# Substitutions in a minibinder against a bacterial winged helix DNA-binding domain-containing protein

The target is a winged helix DNA-binding domain-containing protein from Bacteria.

Target sequence: MIHERIRLGIVSALAVNDSLSFNDLKRLMKTTDGNLSVHARKLEEADYITCTKSFEGRTPRTEYRLTAPGRRALERYLNHMESLIQATRG

Starting minibinder sequence: MEEEEEEEEEEEEEEIRFIEKLLAISDGLPAYLARLSSGGSPHPEPSREVLDFFAEALREAREIFRRR

Folding the sequences together gives this model.
């Protein structure tokens, strides 16, 4: 699920930030609204991120947060990359 | 105030580095290993410098991840 480049980027950004808006993620990933929306929805459907809609003053704001399952998925990804390096060093 | 602002800027740089390191690992490490597995090179041994680069990036990323 998170091996896709944009999805990995979303999960990574949310792992080190408390929350990020849709526009924050778009700038960080340097992608289009449509591409970001598709991948964010996939992650939300998998329960790796949550979406909270609110207002900052009068302005609507959509914020994303990493879930516990999403954080564990990133941890498993990091462990996998470590294993690849160790197996190659032999 | 200025000290607090400086800490915020350092944390933002660290966050950007974390994201960049993970994306670099994701883009580069599997592709590098795939090339080694394909063969066709007279020197099939993995480069220590390349592996050290990914290992260091991963080590730093894991440290940032553990703190957050």
């Amino acid at each position: 699920m998170i091996h896709e480049r944009i999805r990995l980027g979303i999960v990574s950004a949310l792992a080190v930030n408390d929350s990020l808006s849709f526009n924050d993620l778009k700038r960080l990933m340097k992608t289009t609204d449509g591409n970001l929306s598709v991948h964010a929805r996939k992650l939300e459907e998998a329960d790796y991120i949550t979406c909270t809609k609110s207002f900052e003053g009068r302005t609507p704001r959509t914020e994303y947060r990493l879930t516990a399952p999403g954080r564990r998925a990133l941890e498993r990804y990091l462990n996998h990359m470590e294993s690849l390096i160790q197996a190659t060093r032999g | 105030m200025e000290e607090e602002e400086e800490e915020e800027e350092e944390e933002e740089e660290e966050e950007i580095r974390f994201i960049e390191k993970l994306l670099a690992i994701s883009d580069g490490l599997p592709a590098y290993l795939a090339r080694l597995s394909s063969g066709g090179s007279p020197h099939p041994e993995p480069s220590r410098e390349v592996l050290d680069f990914f290992a260091e990036a991963l080590r730093e990323a894991r440290e940032i991840f553990r703190r957050r």

All the structures and binding results discussed here are computed; none has been measured at the bench.

## L36Y/L58A

The predicted affinity of the L36Y/L58A mutant, set against the starting design, comes out behind, so neither substitution is kept. L58 sits in the binder's second helix, against the target's L78, M81 and E82. L36, near the end of helix 1, only grazes the target's T88. The model gives no reliable placement for either new side chain. A likely reason is size: alanine is too small to fill the space L58 occupies. L36Y came along with it, though, so the blame can't be assigned cleanly.

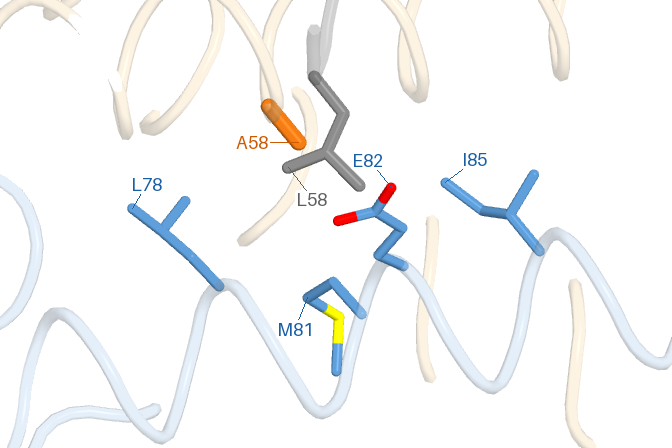
Close-up of L58A, with the old side chain in gray, the new one in orange and the target's L78, M81, E82 and I85 in blue. These views use one predicted model apiece and draw its polar contacts as dashes; the description keeps to bonds found in a majority of the models.

## L23M/F54Q

Binding to the target under L23M/F54Q is predicted to be impaired, and the starting design remains the best design so far. The binder's L23, in helix 1, lies against the target's R5. F54, in helix 2, makes only slight contact with the target's I85. Neither replacement is placed with any certainty, so the new contacts are unknown. One inference is that glutamine is too polar for a spot where an aromatic ring sat near an isoleucine. The pairing leaves L23M's share open.

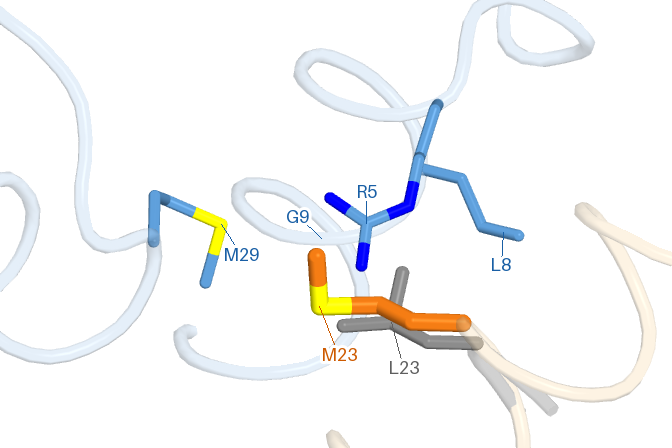
Close-up of L23M, with the target's R5, L8, G9 and M29.

## L29F/L58I

L29F/L58I may render the binder, relative to the best design so far, less potent at binding the target, according to the prediction; both leucines stay. L29 in helix 1 rests on the target's I85, while L58 in helix 2 covers L78, M81 and E82. Both new residues are still hydrophobic, so lost greasiness can't be the explanation. Shape is a better guess: phenylalanine is bulkier than leucine, and isoleucine branches differently. The model can't position either one dependably, so this remains an inference.

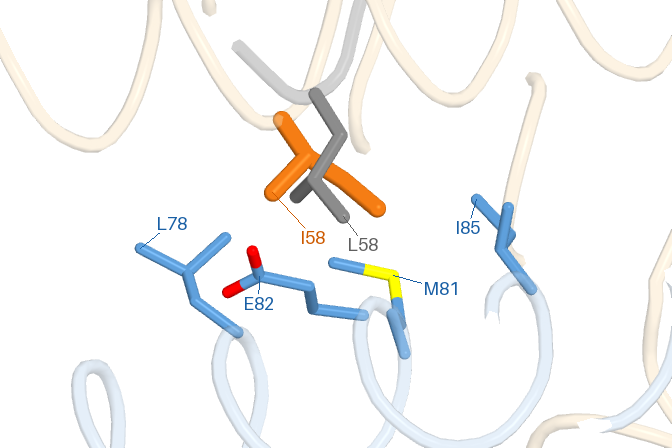
Close-up of L58I, with the target's L78, M81, E82 and I85.

## L22Y/I25M

Carrying L22Y/I25M, the binder is, in relation to the best design so far, predicted to be severely impaired in binding, and the mutant is dropped. Both positions are in helix 1. L22 packs against the target's L78, and I25 against its M81, so the pair changes two neighboring hydrophobic contacts at once. No trustworthy position emerges for Y22 or M25. Tyrosine is larger and more polar than leucine, which may suit the surface around L78 poorly, but the model doesn't test it apart from I25M.

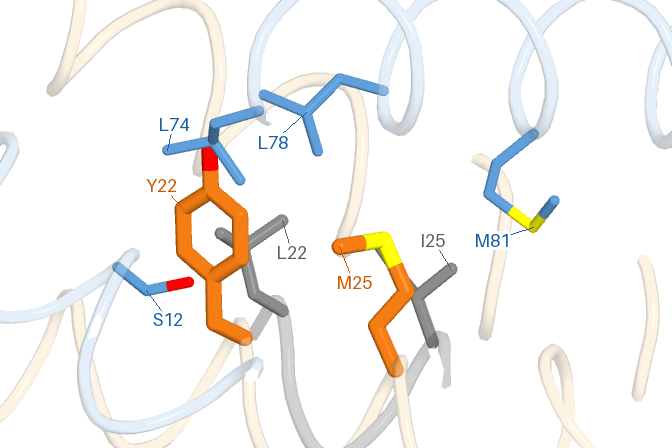
Close-up of L22Y and I25M, with the target's S12, L74, L78 and M81.

## A55P/L58Y

In the event of A55P/L58Y, predicted affinity for the target will probably decrease, and by a lot. The best design so far is unchanged. Both residues are in helix 2: A55 touches the target's I85, and L58 reaches L78, M81 and E82. The model isn't sure where P55 or Y58 ends up. Proline tends to disturb a helix when placed inside one, so A55P could upset the neighboring contacts as well as its own. That's an inference, and L58Y may contribute too.

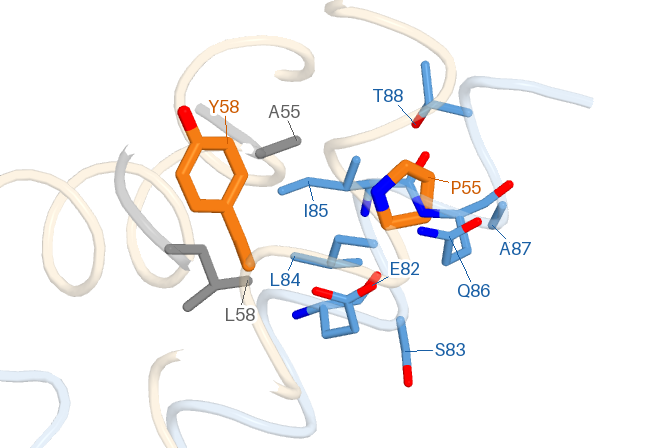
Close-up of L58Y and A55P, the variant laid onto the earlier design's pose, with the target's E82, S83, L84, I85, Q86, A87 and T88.

## F65L/R68Q

The predicted affinity of the F65L/R68Q mutant, set against the best design so far, comes out about even, so the design isn't updated. F65, late in helix 2, spreads over the target's A15, R71, L74, E75 and L78, and its backbone hydrogen-bonds to R71. L65 keeps only L74. R68, in the loop that follows, packs on the target's V16 and hydrogen-bonds to that residue's backbone through its side chain; Q68 keeps the packing alone. Elsewhere, the binder's F54 picks up I85, while D27 loses its packing on R5 and A55 loses I85. With so much contact gone, a drop would seem natural, and the contacts don't explain why there isn't one.

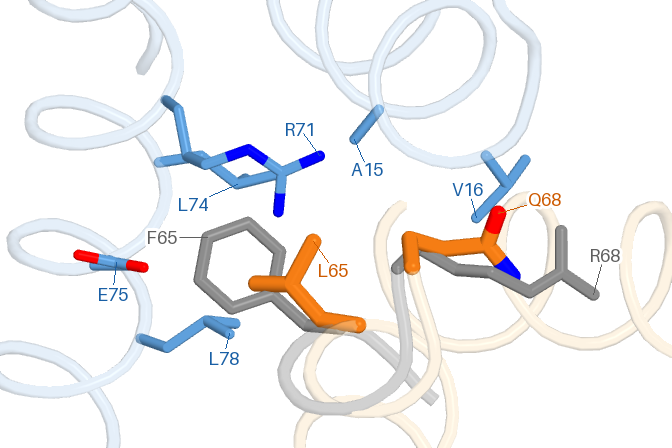
Close-up of F65L and R68Q, with the target's A15, V16, R71, L74, E75 and L78.

## E15D/L33K

Binding to the target under E15D/L33K is predicted to be impaired, and neither substitution is carried forward. E15, in helix 1, packs on the target's V16, and the shorter D15 still does. L33, further along the same helix, packs on the target's L84 and T88; K33 holds on to L84 but loses T88. The binder's L29 gains L84 and F54 gains I85, while P46 lets go of T88. The probable trouble is lysine's charge, placed where a hydrophobic side chain had met a leucine.

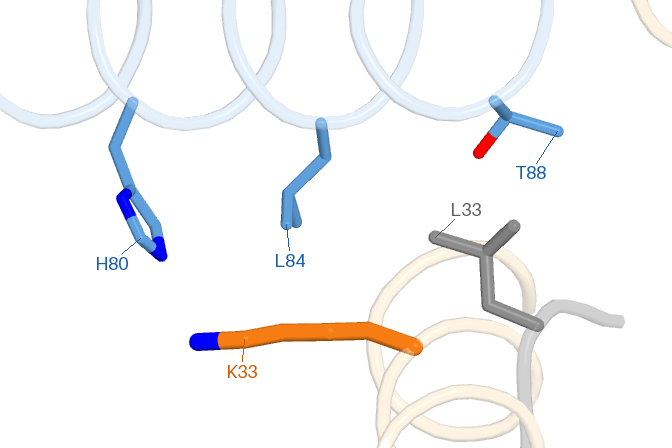
Close-up of L33K, with the target's H80, L84 and T88.

## L51A/R68L

L51A/R68L may render the binder, relative to the best design so far, less potent at binding the target, as the model sees it. Both original residues stay. L51, early in helix 2, packs on the target's T88 and R89. R68, in the loop after that helix, packs on V16 and hydrogen-bonds to its backbone. Neither new side chain settles into a believable position. Leucine can't make a side-chain hydrogen bond, and alanine offers much less surface than leucine. Either loss could matter, and this mutant can't tell them apart.

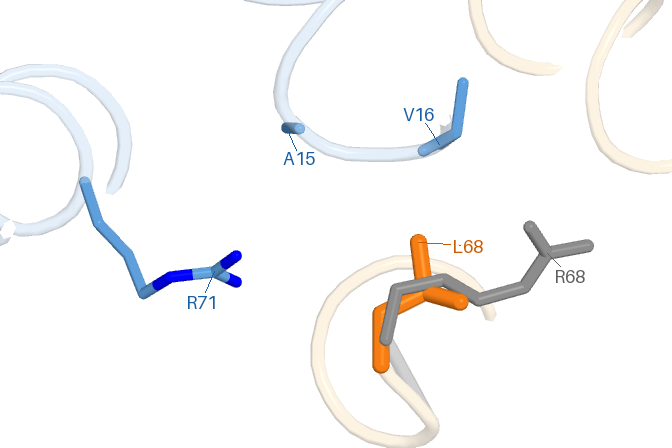
Close-up of R68L, with the target's A15, V16 and R71.

## L36A/L58F

Carrying L36A/L58F, the binder is, in relation to the best design so far, predicted to be impaired in binding, and L36 and L58 are both retained. L36 has little to lose, since it barely meets the target's T88. L58 is the more embedded of the two, against L78, M81 and E82. The placement of F58 is too uncertain to read contacts from. Phenylalanine is hydrophobic but bulkier than leucine, so a poor fit is a reasonable inference, though L36A might also play a part.

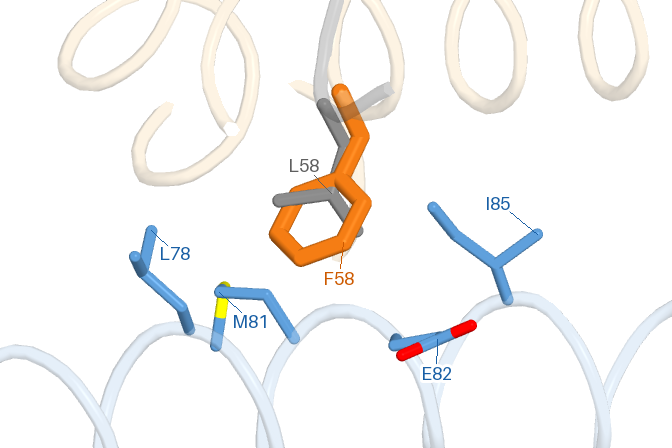
Close-up of L58F, with the target's L78, M81, E82 and I85.

## E15R/F65H

In the event of E15R/F65H, predicted affinity for the target will probably decrease, so the starting design is still the best design so far. At position 15 in helix 1, arginine keeps the packing on the target's V16 and adds a side-chain hydrogen bond to that residue's backbone. At position 65 in helix 2, histidine keeps R71 and L74 but gives up A15, E75, L78 and the backbone hydrogen bond to R71. The binder's A55 also loses I85. Histidine is more polar than phenylalanine, a plausible drawback on this largely hydrophobic patch.

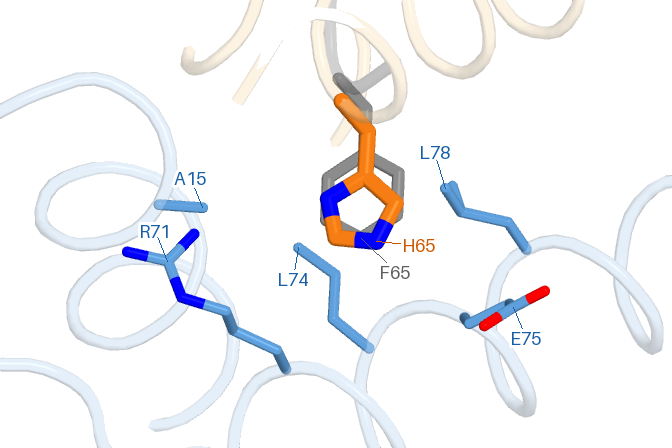
Close-up of F65H, with the target's A15, R71, L74, E75 and L78.

## E15R/S47K

The predicted affinity of the E15R/S47K mutant, set against the best design so far, comes out ahead, so both substitutions are carried forward. R15 again packs on the target's V16 and hydrogen-bonds to its backbone, where E15 only packed. S47, in the loop between the helices, had no lasting contact with the target. K47 packs on the target's T88 and hydrogen-bonds to its backbone, while the binder's P46 loses T88. Longer side chains able to form new polar contacts are a likely reason, but the two gains come together and can't be divided.

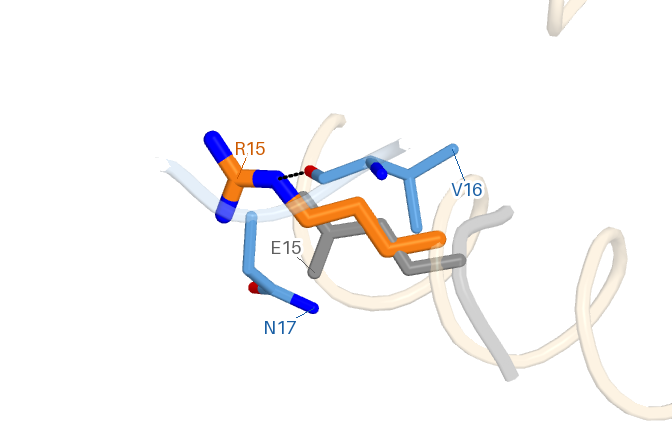
Close-up of E15R, with the target's V16 and N17.

## F65Y/R68E

Binding to the target under F65Y/R68E is predicted to be impaired, so the E15R/S47K mutant remains the best design so far. Y65, in helix 2, packs on the target's A15 and E75 and hydrogen-bonds to R71 and E75, but loses the packing on R71, L74 and L78. E68, in the loop, still packs on V16 without R68's hydrogen bond to its backbone. The binder's F18 loses L74, K47 loses both its contacts with T88, and P46 regains T88. Reversing the charge at 68 may be part of the problem, though F65Y changes at the same time.

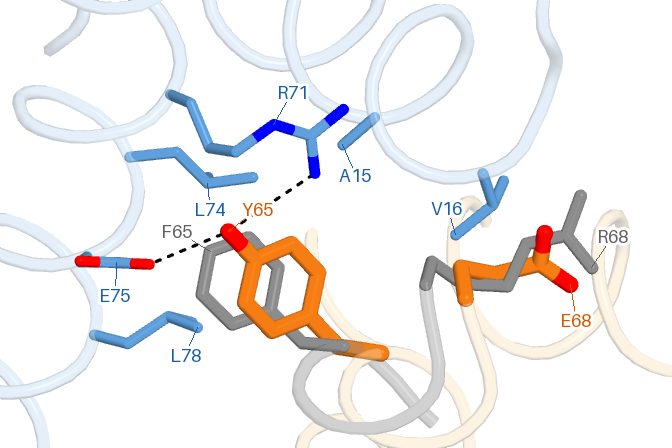
Close-up of F65Y and R68E, with the target's A15, V16, R71, L74, E75 and L78.

## I64E/R68L

I64E/R68L may render the binder, relative to the best design so far, far less potent at binding the target, by the model's estimate. The mutant is discarded. I64, in helix 2, only brushes the target's V16, and E64 has no stable contact at all. L68 still packs on V16 but loses the hydrogen bond to its backbone. The binder's F18 loses L74, L33 loses L84, and K47 loses its hydrogen bond to T88's backbone, while P46 gains T88. Putting a charge where isoleucine sat is a plausible cause, but R68L clouds the picture.

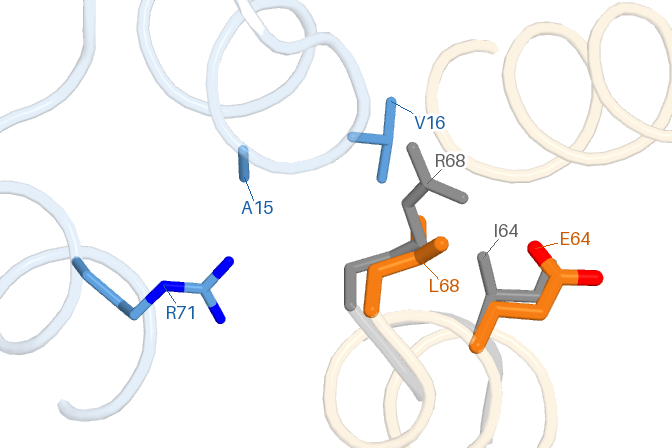
Close-up of R68L and I64E, with the target's A15, V16 and R71.

## L33E/F54M

Carrying L33E/F54M, the binder is, in relation to the best design so far, predicted to be impaired in binding, and both old residues are kept. L33, in helix 1, packs on the target's L84 and T88; E33 holds neither. M54, in helix 2, packs on I85, which F54 hardly reached. That gain is offset elsewhere: the binder's L29 loses I85, and K47 loses T88 entirely. As with lysine at position 33, a charged side chain replaces a hydrophobic one beside L84, the likeliest reason here.

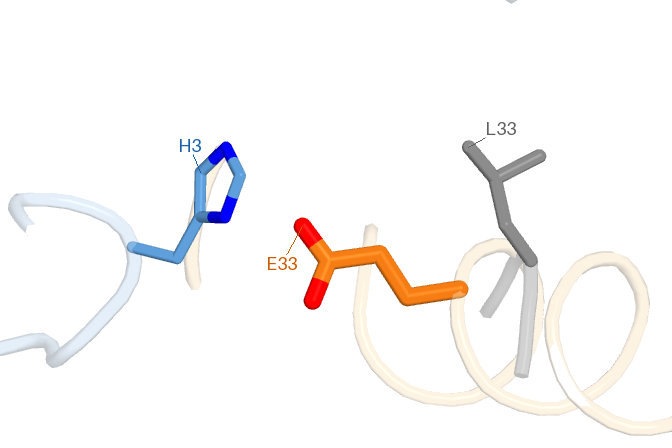
Close-up of L33E, the old binder laid onto the new pose, with the target's H3.

## F54K/R68L

In the event of F54K/R68L, predicted affinity for the target will probably decrease, and steeply. The best design so far is unaltered. F54, in helix 2, lies at the edge of contact with the target's I85. R68, in the loop beyond, packs on V16 and hydrogen-bonds to its backbone. The model commits to no position for K54 or L68. Lysine brings a charge toward a hydrophobic neighbor, which may hurt, but R68L accompanies it and the two effects can't be separated.

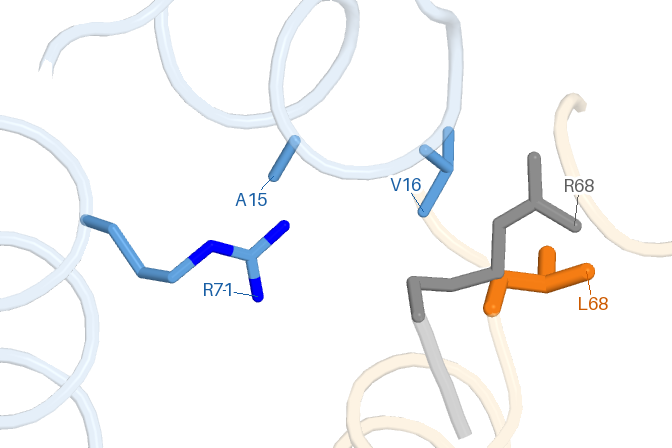
Close-up of R68L, with the target's A15, V16 and R71.

## L22V/R68Q

The predicted affinity of the L22V/R68Q mutant, set against the best design so far, comes out ahead, and both substitutions join E15R and S47K. In helix 1, L22 packs on the target's S12, Y77 and L78; the smaller V22 packs on L8 instead. In the loop, Q68 keeps the packing on V16 but not R68's hydrogen bond to its backbone. The binder's I19 gains V16, and L23 gains L8. Valine's smaller size may let helix 1 fit better here, an inference that leaves R68Q's share unknown.

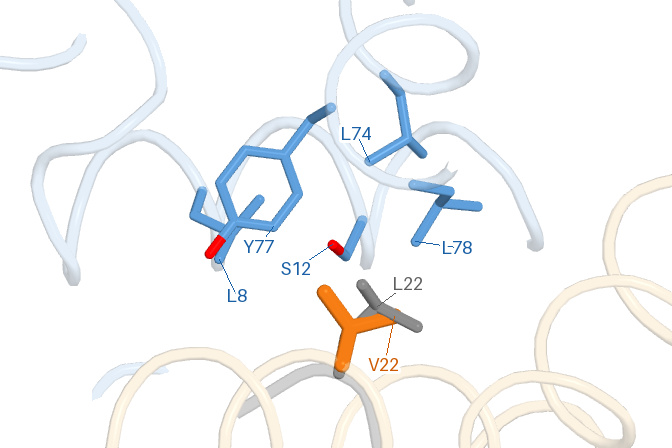
Close-up of L22V, with the target's L8, S12, L74, Y77 and L78.

## D27V/L51E

Binding to the target under D27V/L51E is predicted to be impaired, so the L22V/R68Q mutant is still the best design so far. D27, in helix 1, packs on the target's R5 and forms a salt bridge with it; V27 hardly makes contact. E51, at the start of helix 2, hydrogen-bonds to T88 and packs on it, but loses R89. The binder's L23 swaps R5 for G9, while F54 and L58 both gain I85. Losing the negative charge opposite R5 is the probable cost, though L51E may add to it.

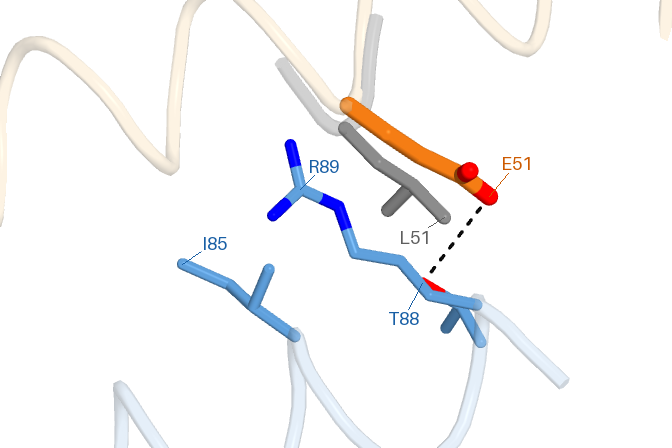
Close-up of L51E, with the target's I85, T88 and R89.

## L23V/L51R

L23V/L51R may render the binder, relative to the best design so far, far less potent at binding the target, the model predicts. Neither substitution is retained. V23, in helix 1, keeps the target's R5 but loses L8. R51, in helix 2, still packs on R89 but loses T88 and brings a like charge close to that arginine. The binder's D52 loses its salt bridge with R89, and K47 loses its hydrogen bond to T88's backbone. New packing by I19 on S12, S26 on Y77 and P30 on M81 doesn't make up for it. Repulsion between the two arginines is a likely contributor.

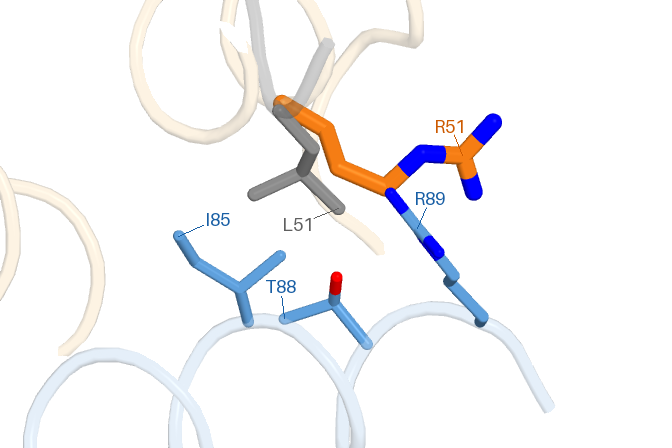
Close-up of L51R, with the target's I85, T88 and R89.

## E7P/F65W

Carrying E7P/F65W, the binder is, in relation to the best design so far, predicted to be improved in binding, so both substitutions are kept. Position 7, near the start of helix 1, has no lasting target contact before or after, so the contacts say nothing about what E7P does. W65, in helix 2, retains the packing on A15, R71, L74, E75 and L78. Its side chain hydrogen-bonds to A15's backbone, while F65's backbone hydrogen bond to R71 disappears. The binder's V22 gains L78 and L23 gains G9; I19 loses V16 and L58 loses M81. Tryptophan's larger aromatic surface is a plausible advantage.

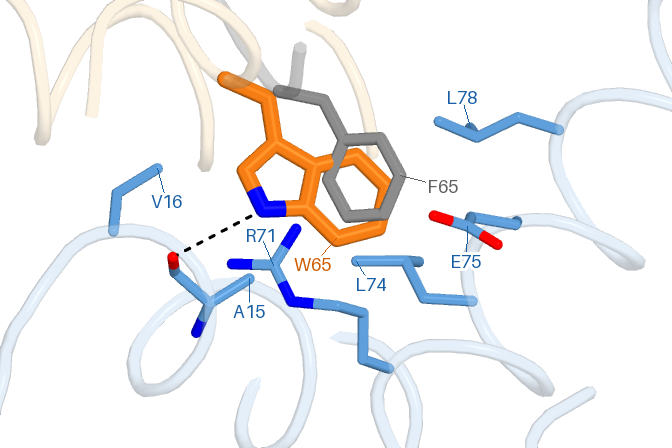
Close-up of F65W, with the target's A15, V16, R71, L74, E75 and L78.

## The best design overall

The E7P/F65W mutant is the overall best, and its predicted binding is far better than the starting design's. It carries E7P, E15R, L22V, S47K, F65W and R68Q.

Final minibinder sequence: MEEEEEPEEEEEEERIRFIEKVLAISDGLPAYLARLSSGGSPHPEPKREVLDFFAEALREAREIWRRQ

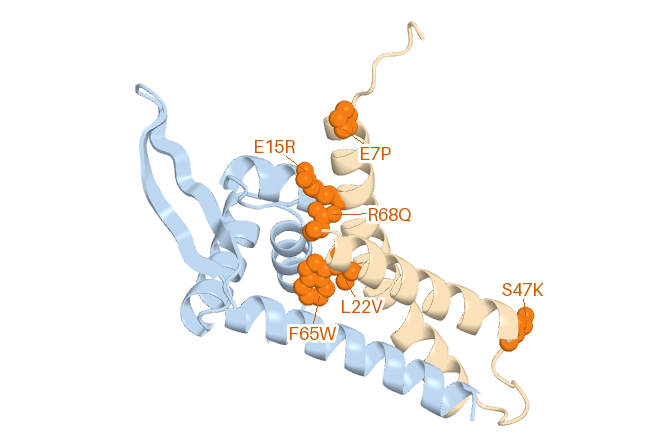
The whole final complex, with the target in pale blue, the binder in pale orange and the side chains that differ from the start as orange spheres.

## What this target wants from a binder

The predictions favor a hydrophobic core with charges placed around it. In the binder's helix 1, F18, I19, V22, L23, I25, L29 and L33 face the target; in helix 2, L51, A55, L58 and W65 do. Leucine looks like the safest choice at 58, where alanine, isoleucine, phenylalanine and tyrosine all appear in weaker mutants, though always beside a second substitution. Position 33 also favors leucine over lysine or glutamate. At 22, valine appears in a better mutant and tyrosine in a much worse one.

Position 65 favors tryptophan. Being aromatic isn't enough, since the histidine and tyrosine mutants both fall behind, while leucine, paired with R68Q, comes out even.

Charges need the right partners: D27 faces the target's R5, D52 faces R89, and R62 pairs with E82. Arginine at 51 is best avoided, with R89 so close. R15 and K47 add hydrogen bonds to the target's backbone at V16 and T88. At 68, glutamine appears in one even result and one better one, while leucine and glutamate appear only in weaker mutants.

The predictions also advise against charge at 54 or 64 and proline at 55. Because every mutant changes two positions, these are leanings for single residues, not settled rules.